Review of an antibody Fv against a DUF952 domain-containing protein

The Fv covers a surface of strands and loops, largely near the C-terminus, on a DUF952 domain-containing protein from the Terrabacteria group. All structures and outcomes here are model predictions, and none comes from an experiment.

Target: MAFDRSATGLMHSTFHLVPRDTWLAREAGVLPAEPYVAASLVTEGFVHCTDGLDELGPTFDRHYSSDPAAFFALTIDLDALDVPWRFDAPGSPYPHIYGPIIRSAILYCSRVDRTPDGRFAGLEPVSEHS

Starting design: VH: EVQLLESGPELVRLGASVKVSCKASGYTFTGYYMYWVKQSHGKSLEWIGYIYPNDDFTSYNQKFKGKATLTVDKSSSTAFMHLNSLTSEDSAVYYCARSGTTNTTSYPMAYWGQGTSVTVSS VL: DIVMTQAAPSVPVTPGESVSISCRSSKSLYHPLFGNMLYWFLQRPGQSPQLLIYRASNRVSGVPDRFSGSGSGTAFTLRISKVEAEDVGVYYCMQQDGDLYTFGGGTKLDVK

In silico complex, binder last:
Amino acid sequence: MAFDRSATGLMHSTFHLVPRDTWLAREAGVLPAEPYVAASLVTEGFVHCTDGLDELGPTFDRHYSSDPAAFFALTIDLDALDVPWRFDAPGSPYPHIYGPIIRSAILYCSRVDRTPDGRFAGLEPVSEHS
Amino acid sequence: EVQLLESGPELVRLGASVKVSCKASGYTFTGYYMYWVKQSHGKSLEWIGYIYPNDDFTSYNQKFKGKATLTVDKSSSTAFMHLNSLTSEDSAVYYCARSGTTNTTSYPMAYWGQGTSVTVSS
Amino acid sequence: DIVMTQAAPSVPVTPGESVSISCRSSKSLYHPLFGNMLYWFLQRPGQSPQLLIYRASNRVSGVPDRFSGSGSGTAFTLRISKVEAEDVGVYYCMQQDGDLYTFGGGTKLDVK
Repeated sequence: MAFDRSATGLMHSTFHLVPRDTWLAREAGVLPAEPYVAASLVTEGFVHCTDGLDELGPTFDRHYSSDPAAFFALTIDLDALDVPWRFDAPGSPYPHIYGPIIRSAILYCSRVDRTPDGRFAGLEPVSEHS
Repeated sequence: EVQLLESGPELVRLGASVKVSCKASGYTFTGYYMYWVKQSHGKSLEWIGYIYPNDDFTSYNQKFKGKATLTVDKSSSTAFMHLNSLTSEDSAVYYCARSGTTNTTSYPMAYWGQGTSVTVSS
Repeated sequence: DIVMTQAAPSVPVTPGESVSISCRSSKSLYHPLFGNMLYWFLQRPGQSPQLLIYRASNRVSGVPDRFSGSGSGTAFTLRISKVEAEDVGVYYCMQQDGDLYTFGGGTKLDVK
């Protein structure tokens, strides 16, 4: 089902996993207006993303199941980005974003629910200011 | 069988505080969201907030921020709602309600307690 | 702040008739992952509320099939076909916007 009800077609959206505190502005509770700069953009040159809910769980478990931090999944409109993005392997569900993510491309925030052992248990919708 | 047993009726003075409890049984307490809902006599339902016992994550209706505080005690499988600085407008029945699944998007508020009457007197 | 409006405070009905209860939201309740985040509850006299319909159109297990929900975006309807005496009570719609929730004002179903 298309997110946008326009007659022009479906948008391509993806997920990006981020620690909750990294995403939320720590001082005064106000989110920054500046484009979001993921740590991997600095260290690896791109932002990690995962297409599809079915791929998101295993991706979370591989990278974050032992990390005690609370995590958000950001839903990102790849078609709204002002920086390049691509799949770096054929058939990969992991688009890479080569630049900071403008806030208007971040459509929704969801909290990652976890099992007692830290594994992915699903997404819960939250406001971007939670 | 899932059961939510709320504490008994409260008669409290203006300006005082009250703590309503909701004891859960019949399921894994930490796996499900606990909601709190207010109903003033003859009036609609108002959502107060929820708490996820697993990690104490909370969300509050803006109207109740500063008025209500939600907590849990995992060892007793009990959820609590604390109301401070009581006024006559706080007189109501207060319900706890549990999600029907381990998420909030399928069955929010699927199992309900019997309600706790709070009466604030001058 | 999302405003939920149930325009009719009560609706009279005769057993065996069908009735529709309307609910409107001040903004679209559609979420691309979860659908239309609209829920219906019944509160029978002297009882706690009961969830009937989730995500606008899905019946909770055990709810009779005479209850059906429809609508999308900002306009939603609960239909009760062949109303029974046990259907008396107040019907509330509720929206979910992220981790925030709002009930409508309720519609009392007067079963004669």

Numbering is sequential along each chain. Binder residues are marked VH or VL, and unmarked residues are the target's. The starting design is the current lead until a trial improves on it.

Trial 1 combines VH F to I at position 57 with VL L to E at position 33 and F to M at position 34. The original residues rest against R111, F15, and the L123 and P125 pair, respectively. The set is predicted to be strongly deleterious and yields no reliable pose. A charge beside the nonpolar F15 may be costly, but no mutation is isolated.

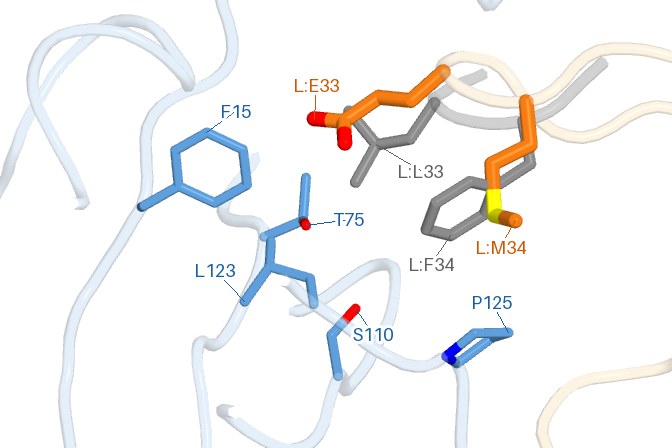
VL L to E at position 33 and F to M at position 34, overlaid on the earlier pose near F15, L123 and P125, with old side chains gray, new ones orange and target residues blue. Only one of the repeated predictions is pictured each time, with dashes for its possible hydrogen bonds; only those that persist from model to model count as bonds in the text.

Trial 2 changes VH Y to F at position 33, VH N to K at position 54 and VL F to I at position 34. VH Y33 hydrogen-bonds to R111 and touches E124, VH N54 grazes R114, and VL F34 covers L123 and P125. The prediction is strongly deleterious, with the binding mode uncertain. Losing the hydroxyl or the VL ring could contribute, as could placing lysine near arginine.

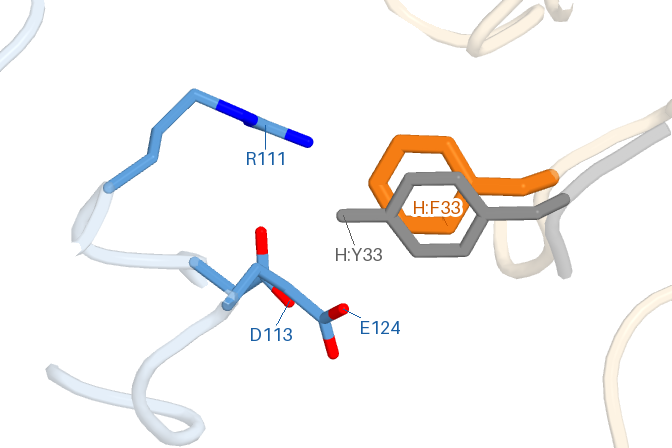
VH Y to F at position 33, overlaid on the earlier pose near R111, D113 and E124.

Trial 3 makes VL Q to W at position 96, where glutamine just reaches P125. This is predicted to be strongly deleterious. No dependable pose emerges, but the indole may be too bulky here.

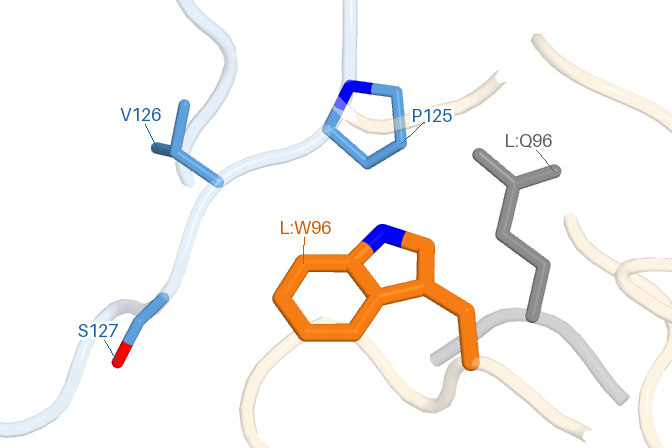
VL Q to W at position 96, beside P125, V126 and S127.

Trial 4 pairs VH Y to L at position 33 with VH N to D at position 103. The tyrosine engages R111 and E124, while the asparagine skims E124. Together they are predicted to be strongly deleterious, and the Fv cannot be placed reliably. Leucine cannot keep the hydrogen bond, and aspartate might repel E124.

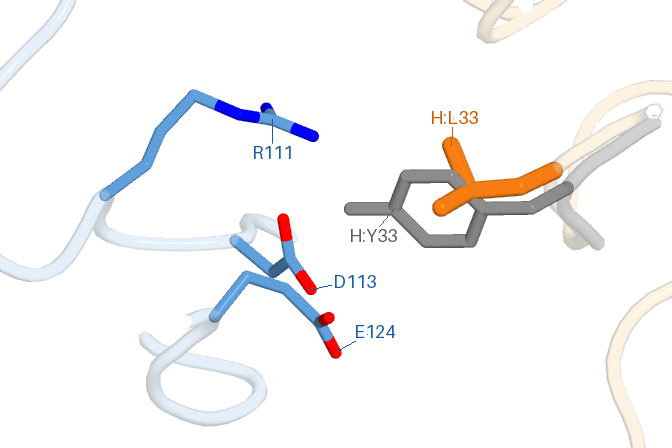
VH Y to L at position 33, overlaid on the earlier pose near R111, D113 and E124.

Trial 5 is VH T to N at position 104. The threonine lies against E124, hydrogen-bonding through both backbone and side chain. The mutation is predicted to be beneficial and enters the current lead. Only the backbone bond remains, while VH F57 gains R20, VL F34 gains E124, and VH T105 leaves P125. The benefit may therefore come from a resettling of the wider interface.

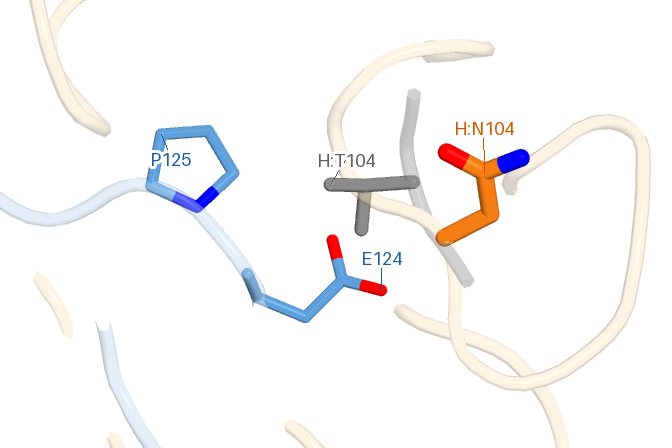
VH T to N at position 104, beside E124 and P125.

Trial 6 introduces VH S to I at position 106, where serine brushes E124. A strongly deleterious effect is predicted, without a trustworthy pose. A larger, branched, nonpolar side chain may not fit this part of CDR-H3.

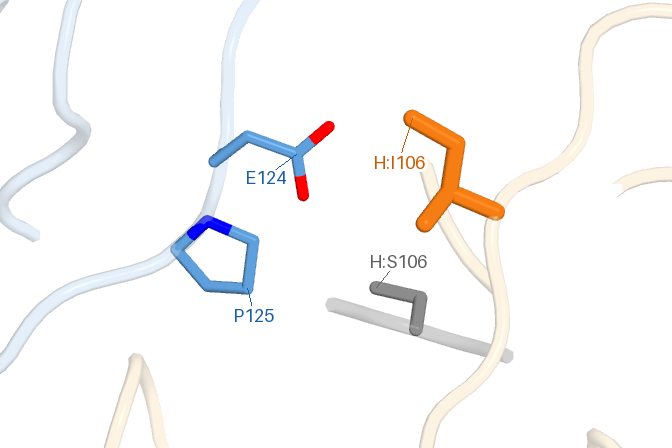
VH S to I at position 106, overlaid on the earlier pose near E124 and P125.

Trial 7 makes VL D to T at position 99. The aspartate contacts V126 and hydrogen-bonds to S130 and the S127 backbone. Its replacement is predicted to be strongly deleterious, leaving the pose unresolved. Threonine probably cannot reproduce the bonds that a carboxylate accepts.

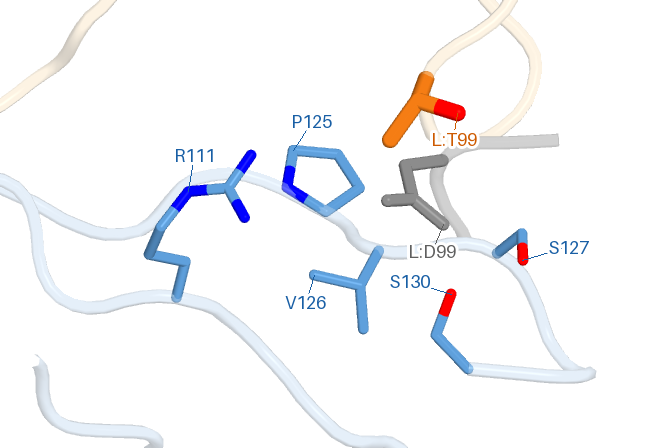
VL D to T at position 99, near V126, S127 and S130.

Trial 8 combines VH G to I at position 100 and VH M to F at position 109, neither of which consistently touches the target. The pair is predicted to be beneficial, and both carry forward. The new residues also lack lasting target contacts, so contacts do not explain the gain. Better internal support for CDR-H3 is one possibility.

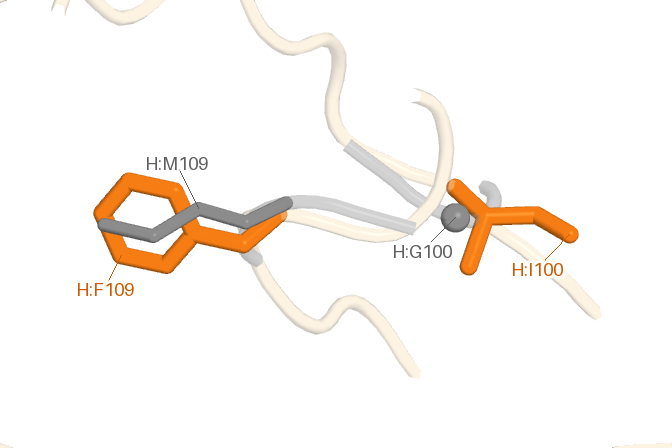
VH G to I at position 100 and M to F at position 109, with the old binder overlaid on the new pose and no target residue close enough to draw.

Trial 9 changes VH T to V at position 101, VH N to R at position 103 and VL L to T at position 100. VH T101 sits against A121, VH N103 has no stable partner, and VL L100 grazes S127. Predicted to be beneficial, all three join the current lead. VH V101 and VL T100 keep those contacts, and VH Y32 gains P116. Valine may suit the nonpolar A121 better, though credit cannot be assigned. VH R103 lies near the similarly charged R119, so it may be merely tolerated.

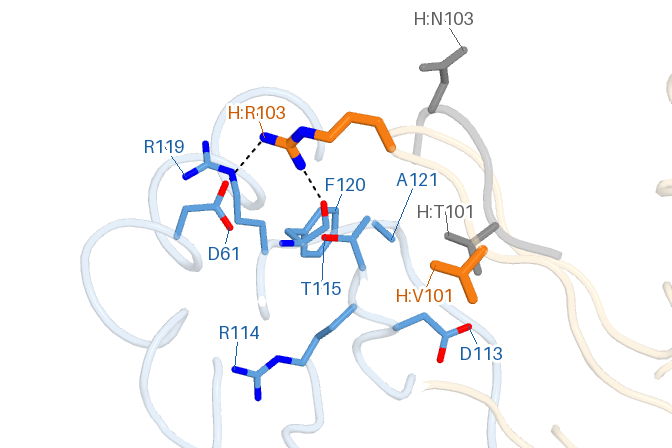
VH T to V at position 101 and N to R at position 103, near R119, F120 and A121.

Trial 10 pairs VH T to V at position 28 with VH Y to N at position 35. The threonine lightly touches P116, and the tyrosine hydrogen-bonds to R111. The result is predicted to be deleterious. VH V28 settles against P116 and VH S106 bonds to E124, but VH N35 loses R111, which plausibly outweighs those gains.

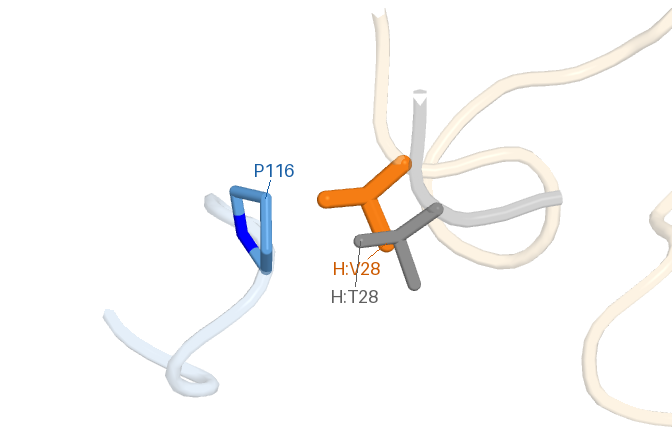
VH T to V at position 28, beside P116.

Trial 11 is VL F to L at position 34, where the ring spans L123, E124 and P125. Leucine is predicted to be deleterious. It retains only P125, although VL D99 gains a backbone bond to that proline. This patch seems to need the breadth of the ring.

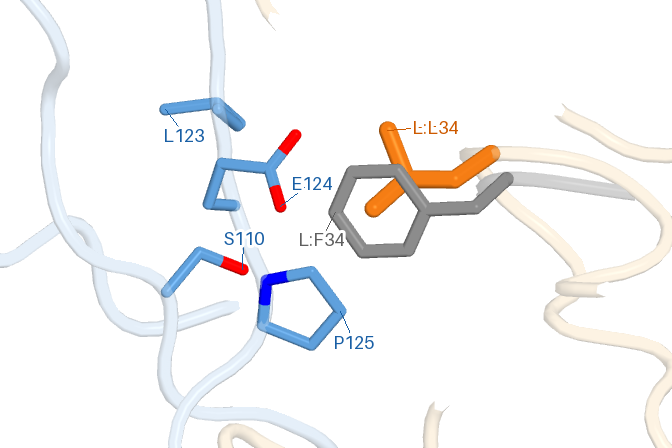
VL F to L at position 34, beside L123, E124 and P125.

Trial 12 makes VH T to R at position 105, which has marginal contact with A121. The change is predicted to be neutral and is not kept. Arginine forms a backbone-to-backbone hydrogen bond with A121, suggesting that its side chain adds little.

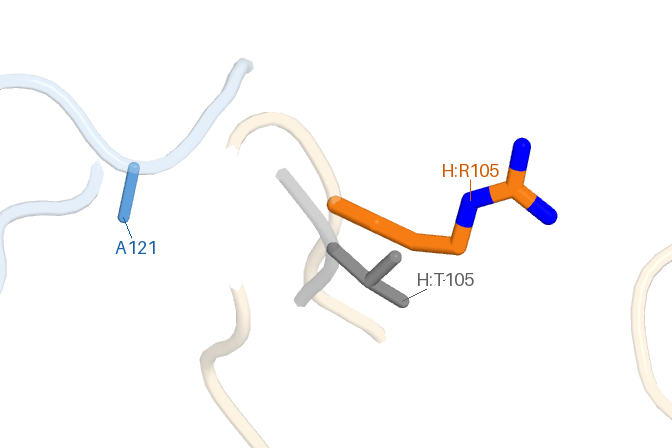
VH T to R at position 105, beside A121.

Trial 13 introduces VL P to A at position 32, where proline leans on Y108. The prediction is neutral, so the current lead stands. Alanine keeps the contact, and a small nonpolar surface apparently suffices.

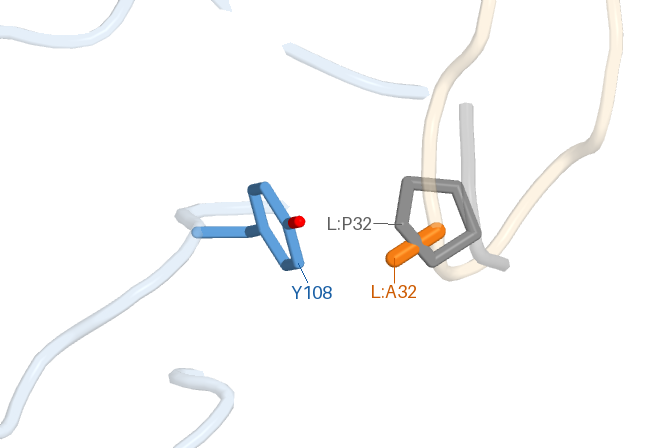
VL P to A at position 32, beside Y108.

Trial 14 changes VH Y to R at position 50, where tyrosine just reaches R111. This is predicted to be strongly deleterious. The arginine forms a salt bridge with E124, which also gains a bond from VH S106. However, VH Y32 loses P116, VH Y35 loses R111 and VL Q96 loses P125. The new ion pair appears to come at the expense of the surrounding fit.

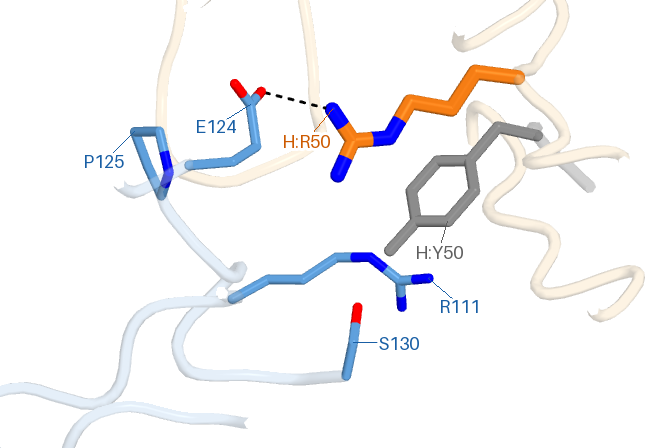
VH Y to R at position 50, near R111, E124 and P125.

Trial 15 is VH S to G at position 106. In the current lead, this serine rests on D113 and hydrogen-bonds to it. Glycine is predicted to be strongly deleterious, and it only skims E124. Since isoleucine also fares badly in an earlier background, the position probably needs a small polar side chain.

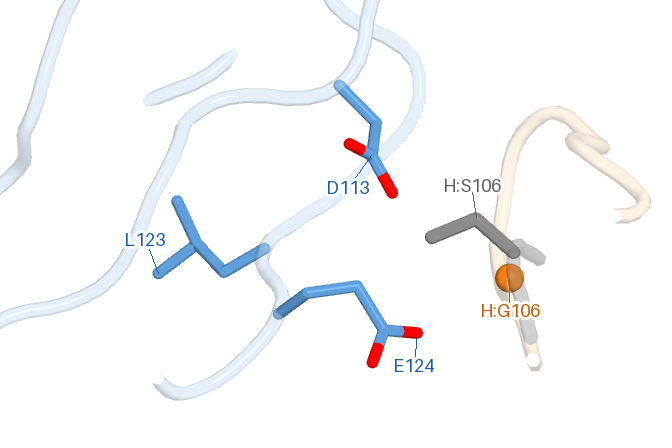
VH S to G at position 106, near D113, L123 and E124.

Trial 16 combines VH Y to K at position 35, VH R to K at position 103 and VL L to Y at position 33. The existing residues respectively bond to R111, sit near R119 and contact F15. The combination is predicted to be strongly deleterious, with no credible pose. Repulsion from R111 or crowding at F15 could be responsible, but the effects cannot be separated.

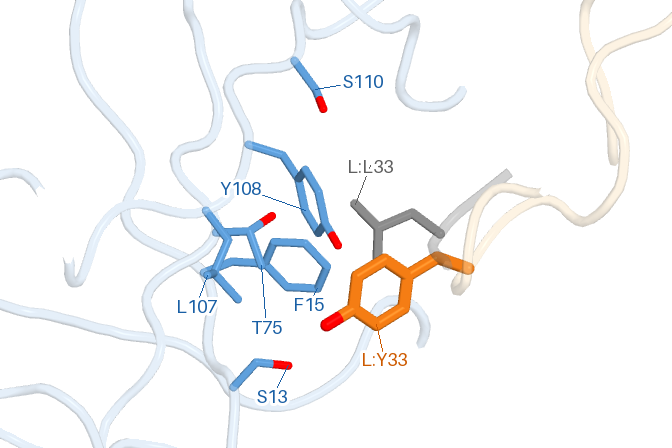
VL L to Y at position 33, overlaid on the earlier pose near F15, T75 and Y108.

The best design is the one from trial 9, carrying VH I100, V101, R103, N104 and F109, plus VL T100. It is predicted to be far better than the start, with moderate confidence in its modelled interface.

Final design: VH: EVQLLESGPELVRLGASVKVSCKASGYTFTGYYMYWVKQSHGKSLEWIGYIYPNDDFTSYNQKFKGKATLTVDKSSSTAFMHLNSLTSEDSAVYYCARSIVTRNTSYPFAYWGQGTSVTVSS VL: DIVMTQAAPSVPVTPGESVSISCRSSKSLYHPLFGNMLYWFLQRPGQSPQLLIYRASNRVSGVPDRFSGSGSGTAFTLRISKVEAEDVGVYYCMQQDGDTYTFGGGTKLDVK

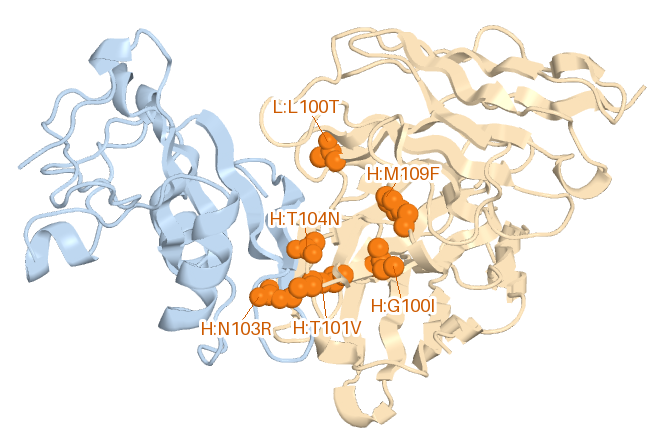
The final complex, with the target pale blue, the binder pale orange and side chains that differ from the start as orange spheres.

The predictions favor a broad aromatic ring at VL 34 over L123 to P125, aspartate at VL 99 against V126 and S127, and serine at VH 106 beside D113. They prefer glutamine to tryptophan at VL 96, which joins VL R55 in engaging E124. Tyrosines at VH 33 and 35 against R111, phenylalanine at VH 57 on R20 and L24, and leucine at VL 33 on F15 also look worth keeping, though that evidence comes from combined mutations. In CDR-H3 they favor asparagine at VH 104 and, as parts of larger changes, hydrophobic residues at VH 100, 101 and 109. VH 105 and VL 32 show some tolerance. The predictions argue against adding positive charge beside R111, shrinking VL F34, or trading established contacts for a new salt bridge.